# Fitting a nanobody to the acidic helices of prefoldin subunit 4

A helical surface crowded with glutamate and aspartate poses a chemical problem. Its carboxylates are comfortable in water, so a binder that covers them must replace the hydrogen bonds it takes away, while also fitting the nonpolar patches between them. Here that surface belongs to prefoldin subunit 4 from Saccharomycetales yeast.

Target sequence: MAISILNKLNEERSQKNQVEVTFEDQKKINEFSKLISKKDSLTLELNKQKQEKEYLADVSLEIELIDEDELINYKISNAFIKLKQSDAVEKLEKDGELLDLEIGKLDEQMDEIDSKLSSLKTELYTKFGDNINLER

Starting nanobody: DVQLVESGGGLVQAGGSLGLSCAASGTSFFLATMGWYRQAPGKQREMVATSDSRDETDYADSAKGRFTISRDNAKNTVYLQMNSLKPEDTAVYYCNYERRRGKRGNIEYWGQGTQVTVSS

Predicted complex (target, then binder):
């Protein structure tokens, strides 16, 4: 009777499906979470910049139909300033170029984060399999 | 002034792939429609693909499903990824920049071209 109980307890311990979470694993999980938060923040900023790009592109279509010497109301921040069409187009092009550069920087940051996330996902799923969920 | 320089051309077997690129200097792509055109011997230059200032694309029927135009305004570069190449795709490929200039018409620039040869 007593020997049979002891053997069952030993079998239960040896049958445990154990994948231990080490300190290094916790650091990887924490890094993954930080990268997700940073990605969310950059995604919001990228969408904001893309919306501004769409606005400037729409304005450019309207302005290009106007005579080069005609005065138009051009929006700068929260104010309108009268400019020649040719001056407004020049300013639009410069503002658009700076916006394209900023979007390019954000895209590069997003690509770097996605690469790091992909690497961390592979490592964590390889070790933990079904015991971890990194999907959103 | 404005220069457009194509690269990536060469010899490839039918069914293969090539990526072309066109780097620009002296201008911004923000208001531009960028395009790829080609001219085979004895034929007129024809549109292959365009990408307008809103990143909307258009393709010739012969290119749809096989070719992809893309642009990176931050790098002043436009690309053409060509897959499933056929001998009929053999041509000189030209980069084009086009932009409206008020009522004076359009500003247009061309690159020197890059040869693509697709062998059977």
């Amino acid at each position: 009777m007593a020997i049979s109980i002891l053997n069952k307890l030993n079998e239960e311990r040896s049958q445990k499906n154990q994948v231990e979470v080490t300190f290094e694993d916790q650091k990887k999980i924490n890094e993954f979470s930080k990268l997700i938060s940073k990605k969310d923040s950059l995604t919001l900023e990228l969408n904001k910049q893309k919306q501004e790009k769409e606005y400037l592109a729409d304005v450019s279509l309207e302005i290009e139909l106007i005579d080069e010497d005609e005065l138009i109301n051009y929006k700068i921040s929260n104010a309108f300033i009268k400019l020649k069409q040719s001056d407004a187009v020049e300013k639009l092009e410069k503002d658009g170029e700076l916006l394209d550069l900023e979007i390019g920087k954000l895209d590069e940051q997003m690509d770097e984060i996605d690469s790091k996330l992909s690497s961390l996902k592979t490592e964590l799923y390889t070790k933990f399999g079904d015991n971890i969920n990194l999907e959103r | 002034d404005v220069q457009l320089v194509e690269s990536g051309g060469g010899l490839v077997q039918a069914g293969g792939s090539l990526g072309l690129s066109c780097a620009a200097s002296g201008t911004s792509f923000f208001l531009a429609t960028m395009g790829w055109y080609r001219q085979a011997p004895g034929k007129q230059r024809e549109m292959v693909a365009t990408s307008d200032s809103r990143d909307e694309t258009d393709y010739a029927d012969s290119a749809k499903g096989r070719f992809t135009i893309s642009r990176d305004n931050a790098k002043n570069t436009v690309y053409l990824q060509m897959n499933s190449l056929k001998p009929e795709d053999t041509a000189v490929y030209y980069c084009n920049y086009e932009r409206r200039r008020g009522k004076r018409g359009n500003i247009e620039y061309w690159g020197q071209g890059t040869q693509v040869t697709v062998s059977s």

All structures and binding outcomes here are computed, not measured. Numbering runs sequentially along each chain rather than following an antibody scheme. Substitutions are always in the binder, and each candidate is built on and compared with the template, the best design so far.

## CDR1 and the neighbouring loops

What does S28K+F30H do to predicted binding?

Result: Decline, and a steep one. In the template's CDR1, S28 rests against target E93 and E97, and F30 against target K53, L56 and G96. The candidate has no reliable pose. Histidine may be too polar to replace phenylalanine, but either substitution could be responsible.

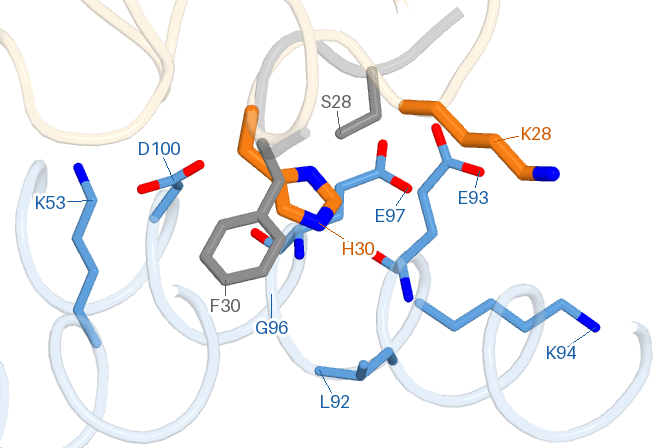
S28K+F30H on the template's pose near target K53, E93, G96 and E97, with old side chains gray, new ones orange and target residues blue. Throughout, dashed lines are the polar contacts of just the one model drawn; the text counts only contacts that most of the models share.

How does S28W+D55Q alter the interaction?

Result: The predicted interaction is greatly diminished. Tryptophan puts a large ring where a small serine sat, while glutamine removes the charge that pairs CDR2's D55 with target K53. With no dependable pose, neither explanation can be checked.

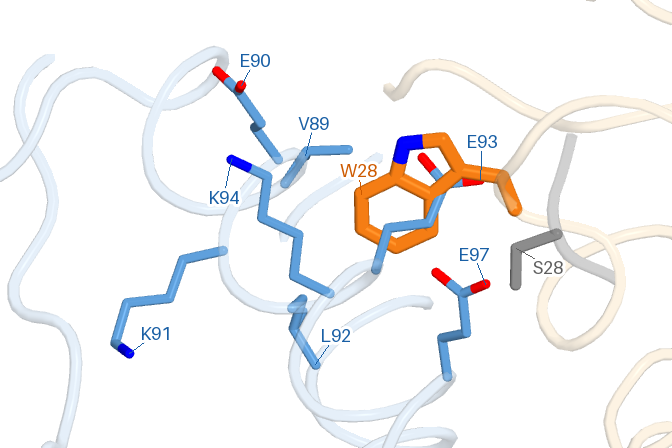
S28W on the template's pose near target E93 and E97.

Is L31K+G102L a stronger binder?

Result: No, it is predicted to be weaker. Binder L31 lies against target E93, and the backbone of CDR3's G102 hydrogen-bonds to target E64. Lysine looks a natural partner for glutamate, yet this pair of substitutions yields no trustworthy pose.

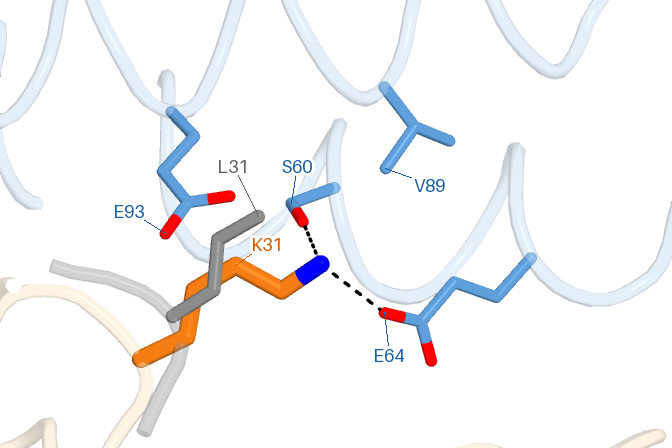
L31K near target S60, E64 and E93.

Is F30Y+G102T harmful or helpful to the complex?

Result: Very harmful, by prediction. Tyrosine adds a hydroxyl to the ring beside target L56 and G96, and threonine adds a branched side chain where glycine bonded to target E64. The pose becomes uncertain, and the two effects cannot be separated here.

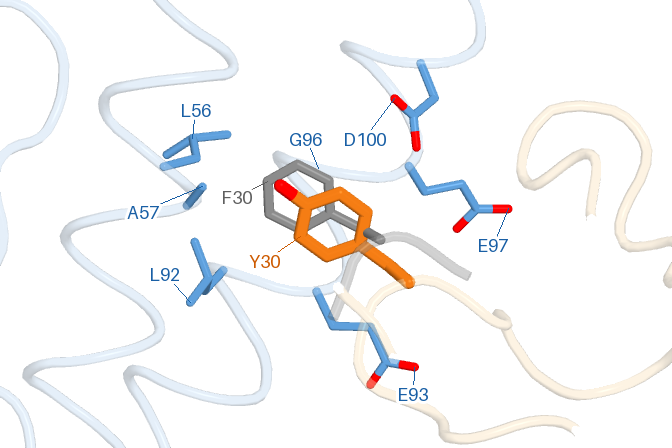
F30Y near target L56, G96 and D100.

What is the impact of S28H on binding?

Result: Negative, the prediction suggests. The binder shifts, and histidine meets target V89 instead of E93 and E97. Binder F30 trades target L56 and G96 for V89 and E93, while L31 loses E93. Binder R100 picks up target L65, but the larger residue seems to unseat CDR1.

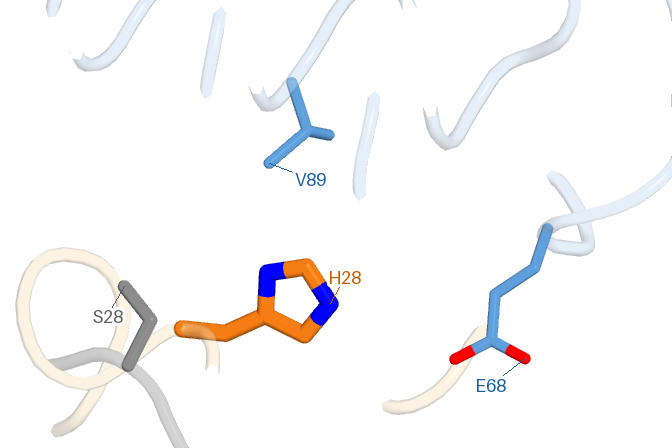
S28H near target E68 and V89, with the old binder laid onto the new pose.

## CDR3, from target E64 to E93

What verdict sums up the predicted effect of G102S+R104Y?

Result: Improvement. Serine rests against target E68, replacing glycine's backbone bond to E64. Tyrosine gives up arginine's salt bridge to E68 and finds no steady partner.

The gains appear nearby: binder R101 forms a backbone hydrogen bond to target Q85 and a salt bridge to E93, and binder K103 bonds backbone to backbone with target E64. A better-seated loop may outweigh the losses, which include binder S28's contact with target E93 and A74's with L101. Neither substitution can claim the credit alone, and both enter the template.

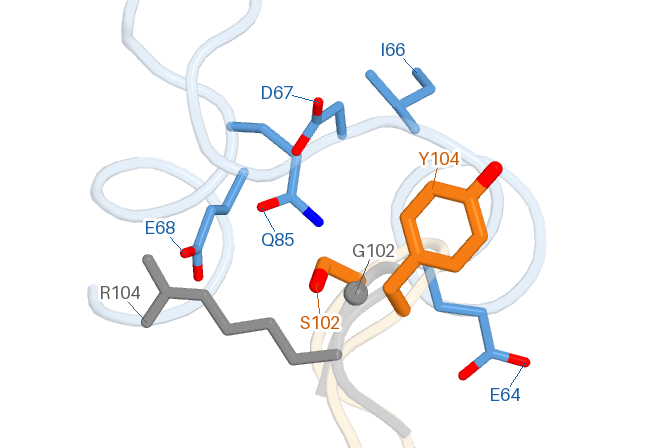
G102S+R104Y near target E64, E68 and Q85.

What happens to the interaction with R99L+R100I?

Result: It is sharply diminished in the model. Binder R99 forms a salt bridge with target E93, and R100 lies against target E64. Removing two positive charges from this acidic neighbourhood plausibly explains why no convincing pose emerges.

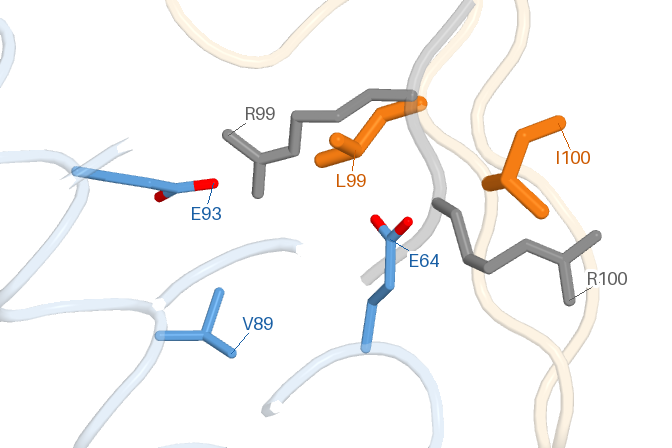
R99L+R100I on the template's pose near target E64, V89 and E93.

Does R99L alone make a stronger binder?

Result: No, it is predicted to be far weaker. The salt bridge to target E93 disappears, and the binder adopts a different pose, with leucine against target L65 and I66. This isolates R99, whose charge probably helps hold the loop in place.

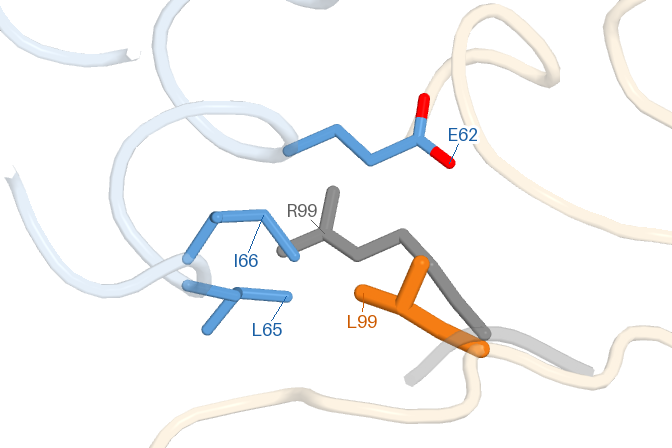
R99L near target L65 and I66, with the old binder laid onto the new pose.

Does L31A+R100N help or harm the complex?

Result: It does substantial harm in the prediction. Alanine only grazes target S60, where leucine reached E93, and asparagine scarcely reaches target E64. The pose shifts, and binder F30 loses target K53. Both replacements may be too short.

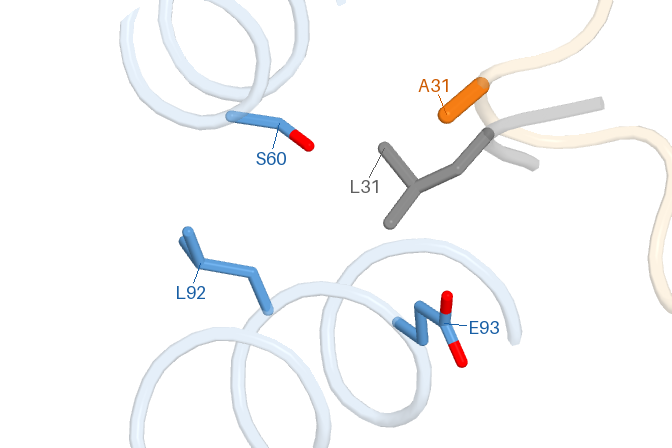
L31A near target S60, L92 and E93.

How would you describe the impact of R99F+K103R?

Result: Strongly negative, most likely, as the model finds no reliable pose. Phenylalanine cannot form R99's salt bridge with target E93, which fits the leucine result. Binder K103 bonds to the backbone of target E64 and I66 and lies against L65 and I66. Whether arginine alone could do the same remains open.

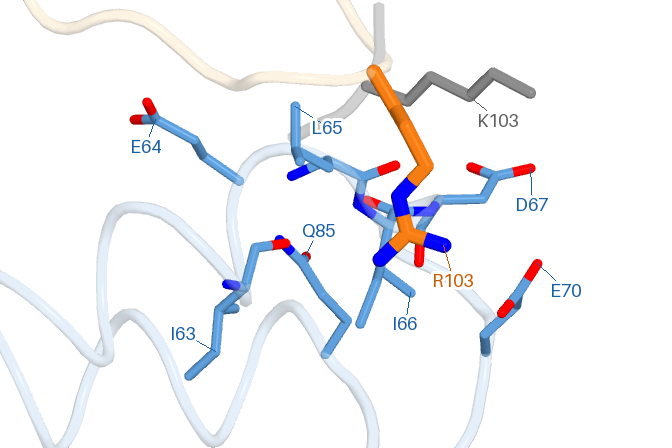
K103R on the template's pose near target E64, L65 and I66.

## Where CDR1 and CDR3 meet

What change in binding is predicted for L31F?

Result: None. Phenylalanine keeps leucine's contact with target E93 and adds S60 and L92. Binder F30 gains target L99 and D100, and binder R101 gains V89. There seems to be room for a ring, but the added contacts bring no clear advantage, so L31 stays.

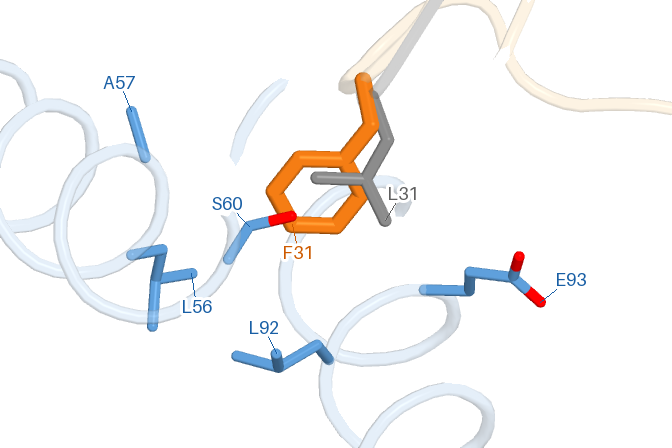
L31F near target S60, L92 and E93.

How does R100H+R101H change the interaction?

Result: It is diminished in the prediction. Both histidines merely brush target E64, and R101's bonds to target Q85 and E93 vanish. Binder S102 loses target E68, and K103 loses both backbone bonds. Gains elsewhere, including a salt bridge from binder R99 to target E64, do not compensate. Shorter and mostly uncharged, histidine seems a poor stand-in for this arginine pair.

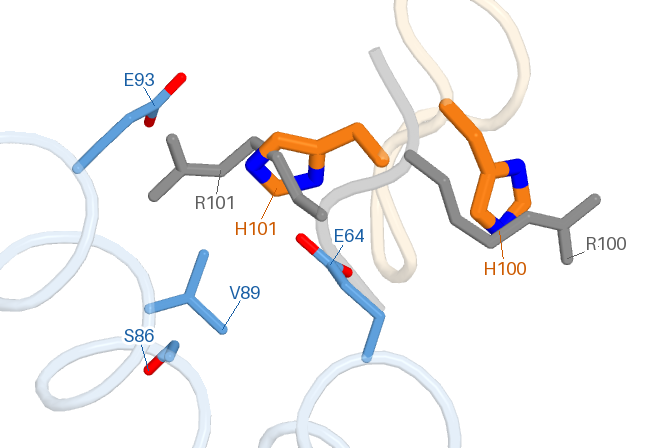
R100H+R101H near target E64, V89 and E93.

## CDR2 and CDR1 along the helices

Is S53K a stronger binder?

Result: Yes, it is predicted to be stronger. Serine at this CDR2 position has no steady target contact. Lysine hydrogen-bonds to target S60, lies against L61 and forms a salt bridge with E64, apparently supplying both reach and charge. Meanwhile, binder R101 switches its salt bridge from target E93 to E68. S53K joins the template.

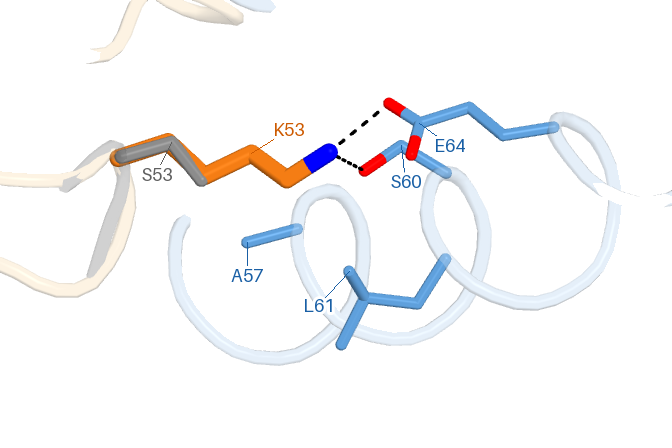
S53K near target S60, L61 and E64.

Is F30Y on its own harmful or helpful?

Result: Severely harmful, the model suggests, leaving no dependable pose. The only addition is a hydroxyl. Phenylalanine's seat against target K53, L56 and G96 may be too tight for it, or may bury it without a partner.

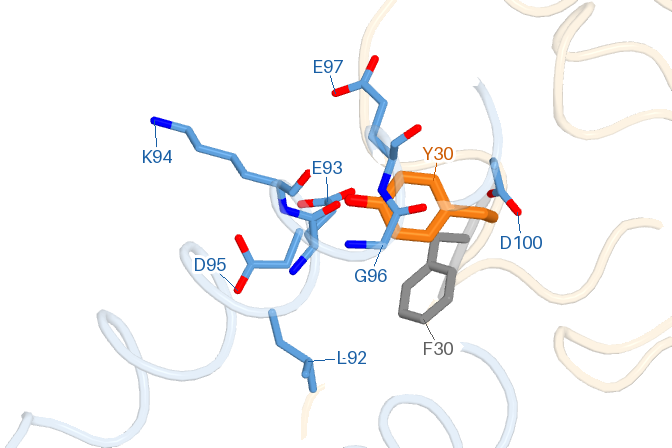
F30Y on the template's pose near target E93, G96 and D100.

What impact does T27I+F30Y have?

Result: A strongly negative one is predicted, again with an uncertain pose. Binder T27 has only a glancing contact with target E93. Making it isoleucine does not rescue the tyrosine, which suffices on its own to cause a large decline.

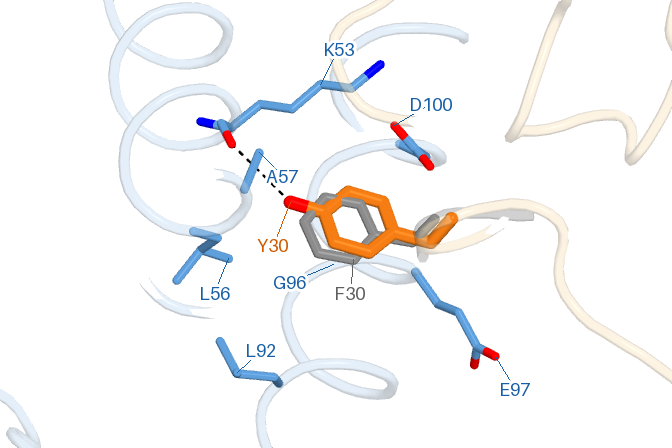
F30Y near target K53, L56 and G96.

Which word describes the predicted effect of K53R+R54K?

Result: Improvement. Arginine at binder position 53 keeps lysine's contacts with target S60, L61 and E64 and adds A57. At position 54, arginine paired with target D58 and touched L61, whereas lysine forms salt bridges with both target E54 and D58. The swap preserves charge, so the gain probably comes from placing it better. Both substitutions are kept, though their separate contributions are unknown.

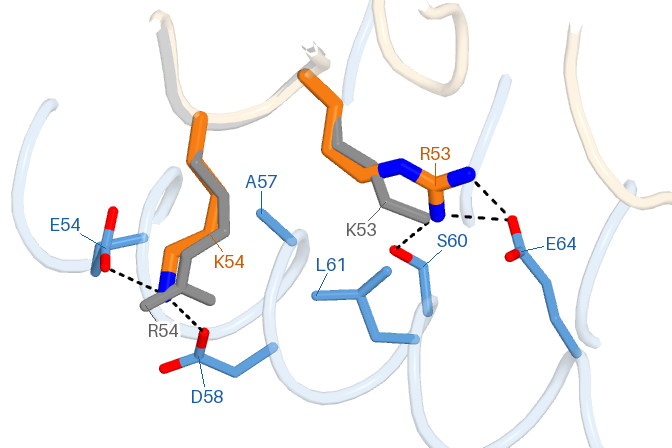
K53R+R54K near target E54, A57, D58, S60, L61 and E64.

## The whole interface

The best design carries S53R, R54K, G102S and R104Y. It has a confidently modelled interface and is predicted to bind far better than the starting nanobody.

Final sequence: DVQLVESGGGLVQAGGSLGLSCAASGTSFFLATMGWYRQAPGKQREMVATSDRKDETDYADSAKGRFTISRDNAKNTVYLQMNSLKPEDTAVYYCNYERRRSKYGNIEYWGQGTQVTVSS

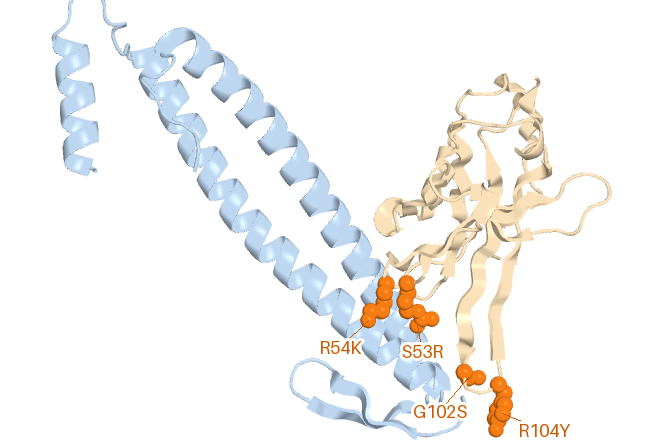
The final complex, with the target pale blue, the binder pale orange and side chains that differ from the start as orange spheres.

The predictions favor long, positive side chains placed within reach of particular carboxylates: binder R53 at target E64, K54 at target E54 and D58, and R99 at target E93. They also favor keeping R100 and R101, with S102 beside target E68 and K103's backbone paired with target E64 and I66. In the framework, binder N73 retains its hydrogen bond to target D100.

CDR1 calls for different chemistry: a small residue at 28, phenylalanine at 30 against target K53, L56 and G96, and leucine or phenylalanine at 31. The predictions argue against bulk at 28, a polar ring at 30, a hydrophobic replacement for R99, and shortening the arginines at 100 and 101.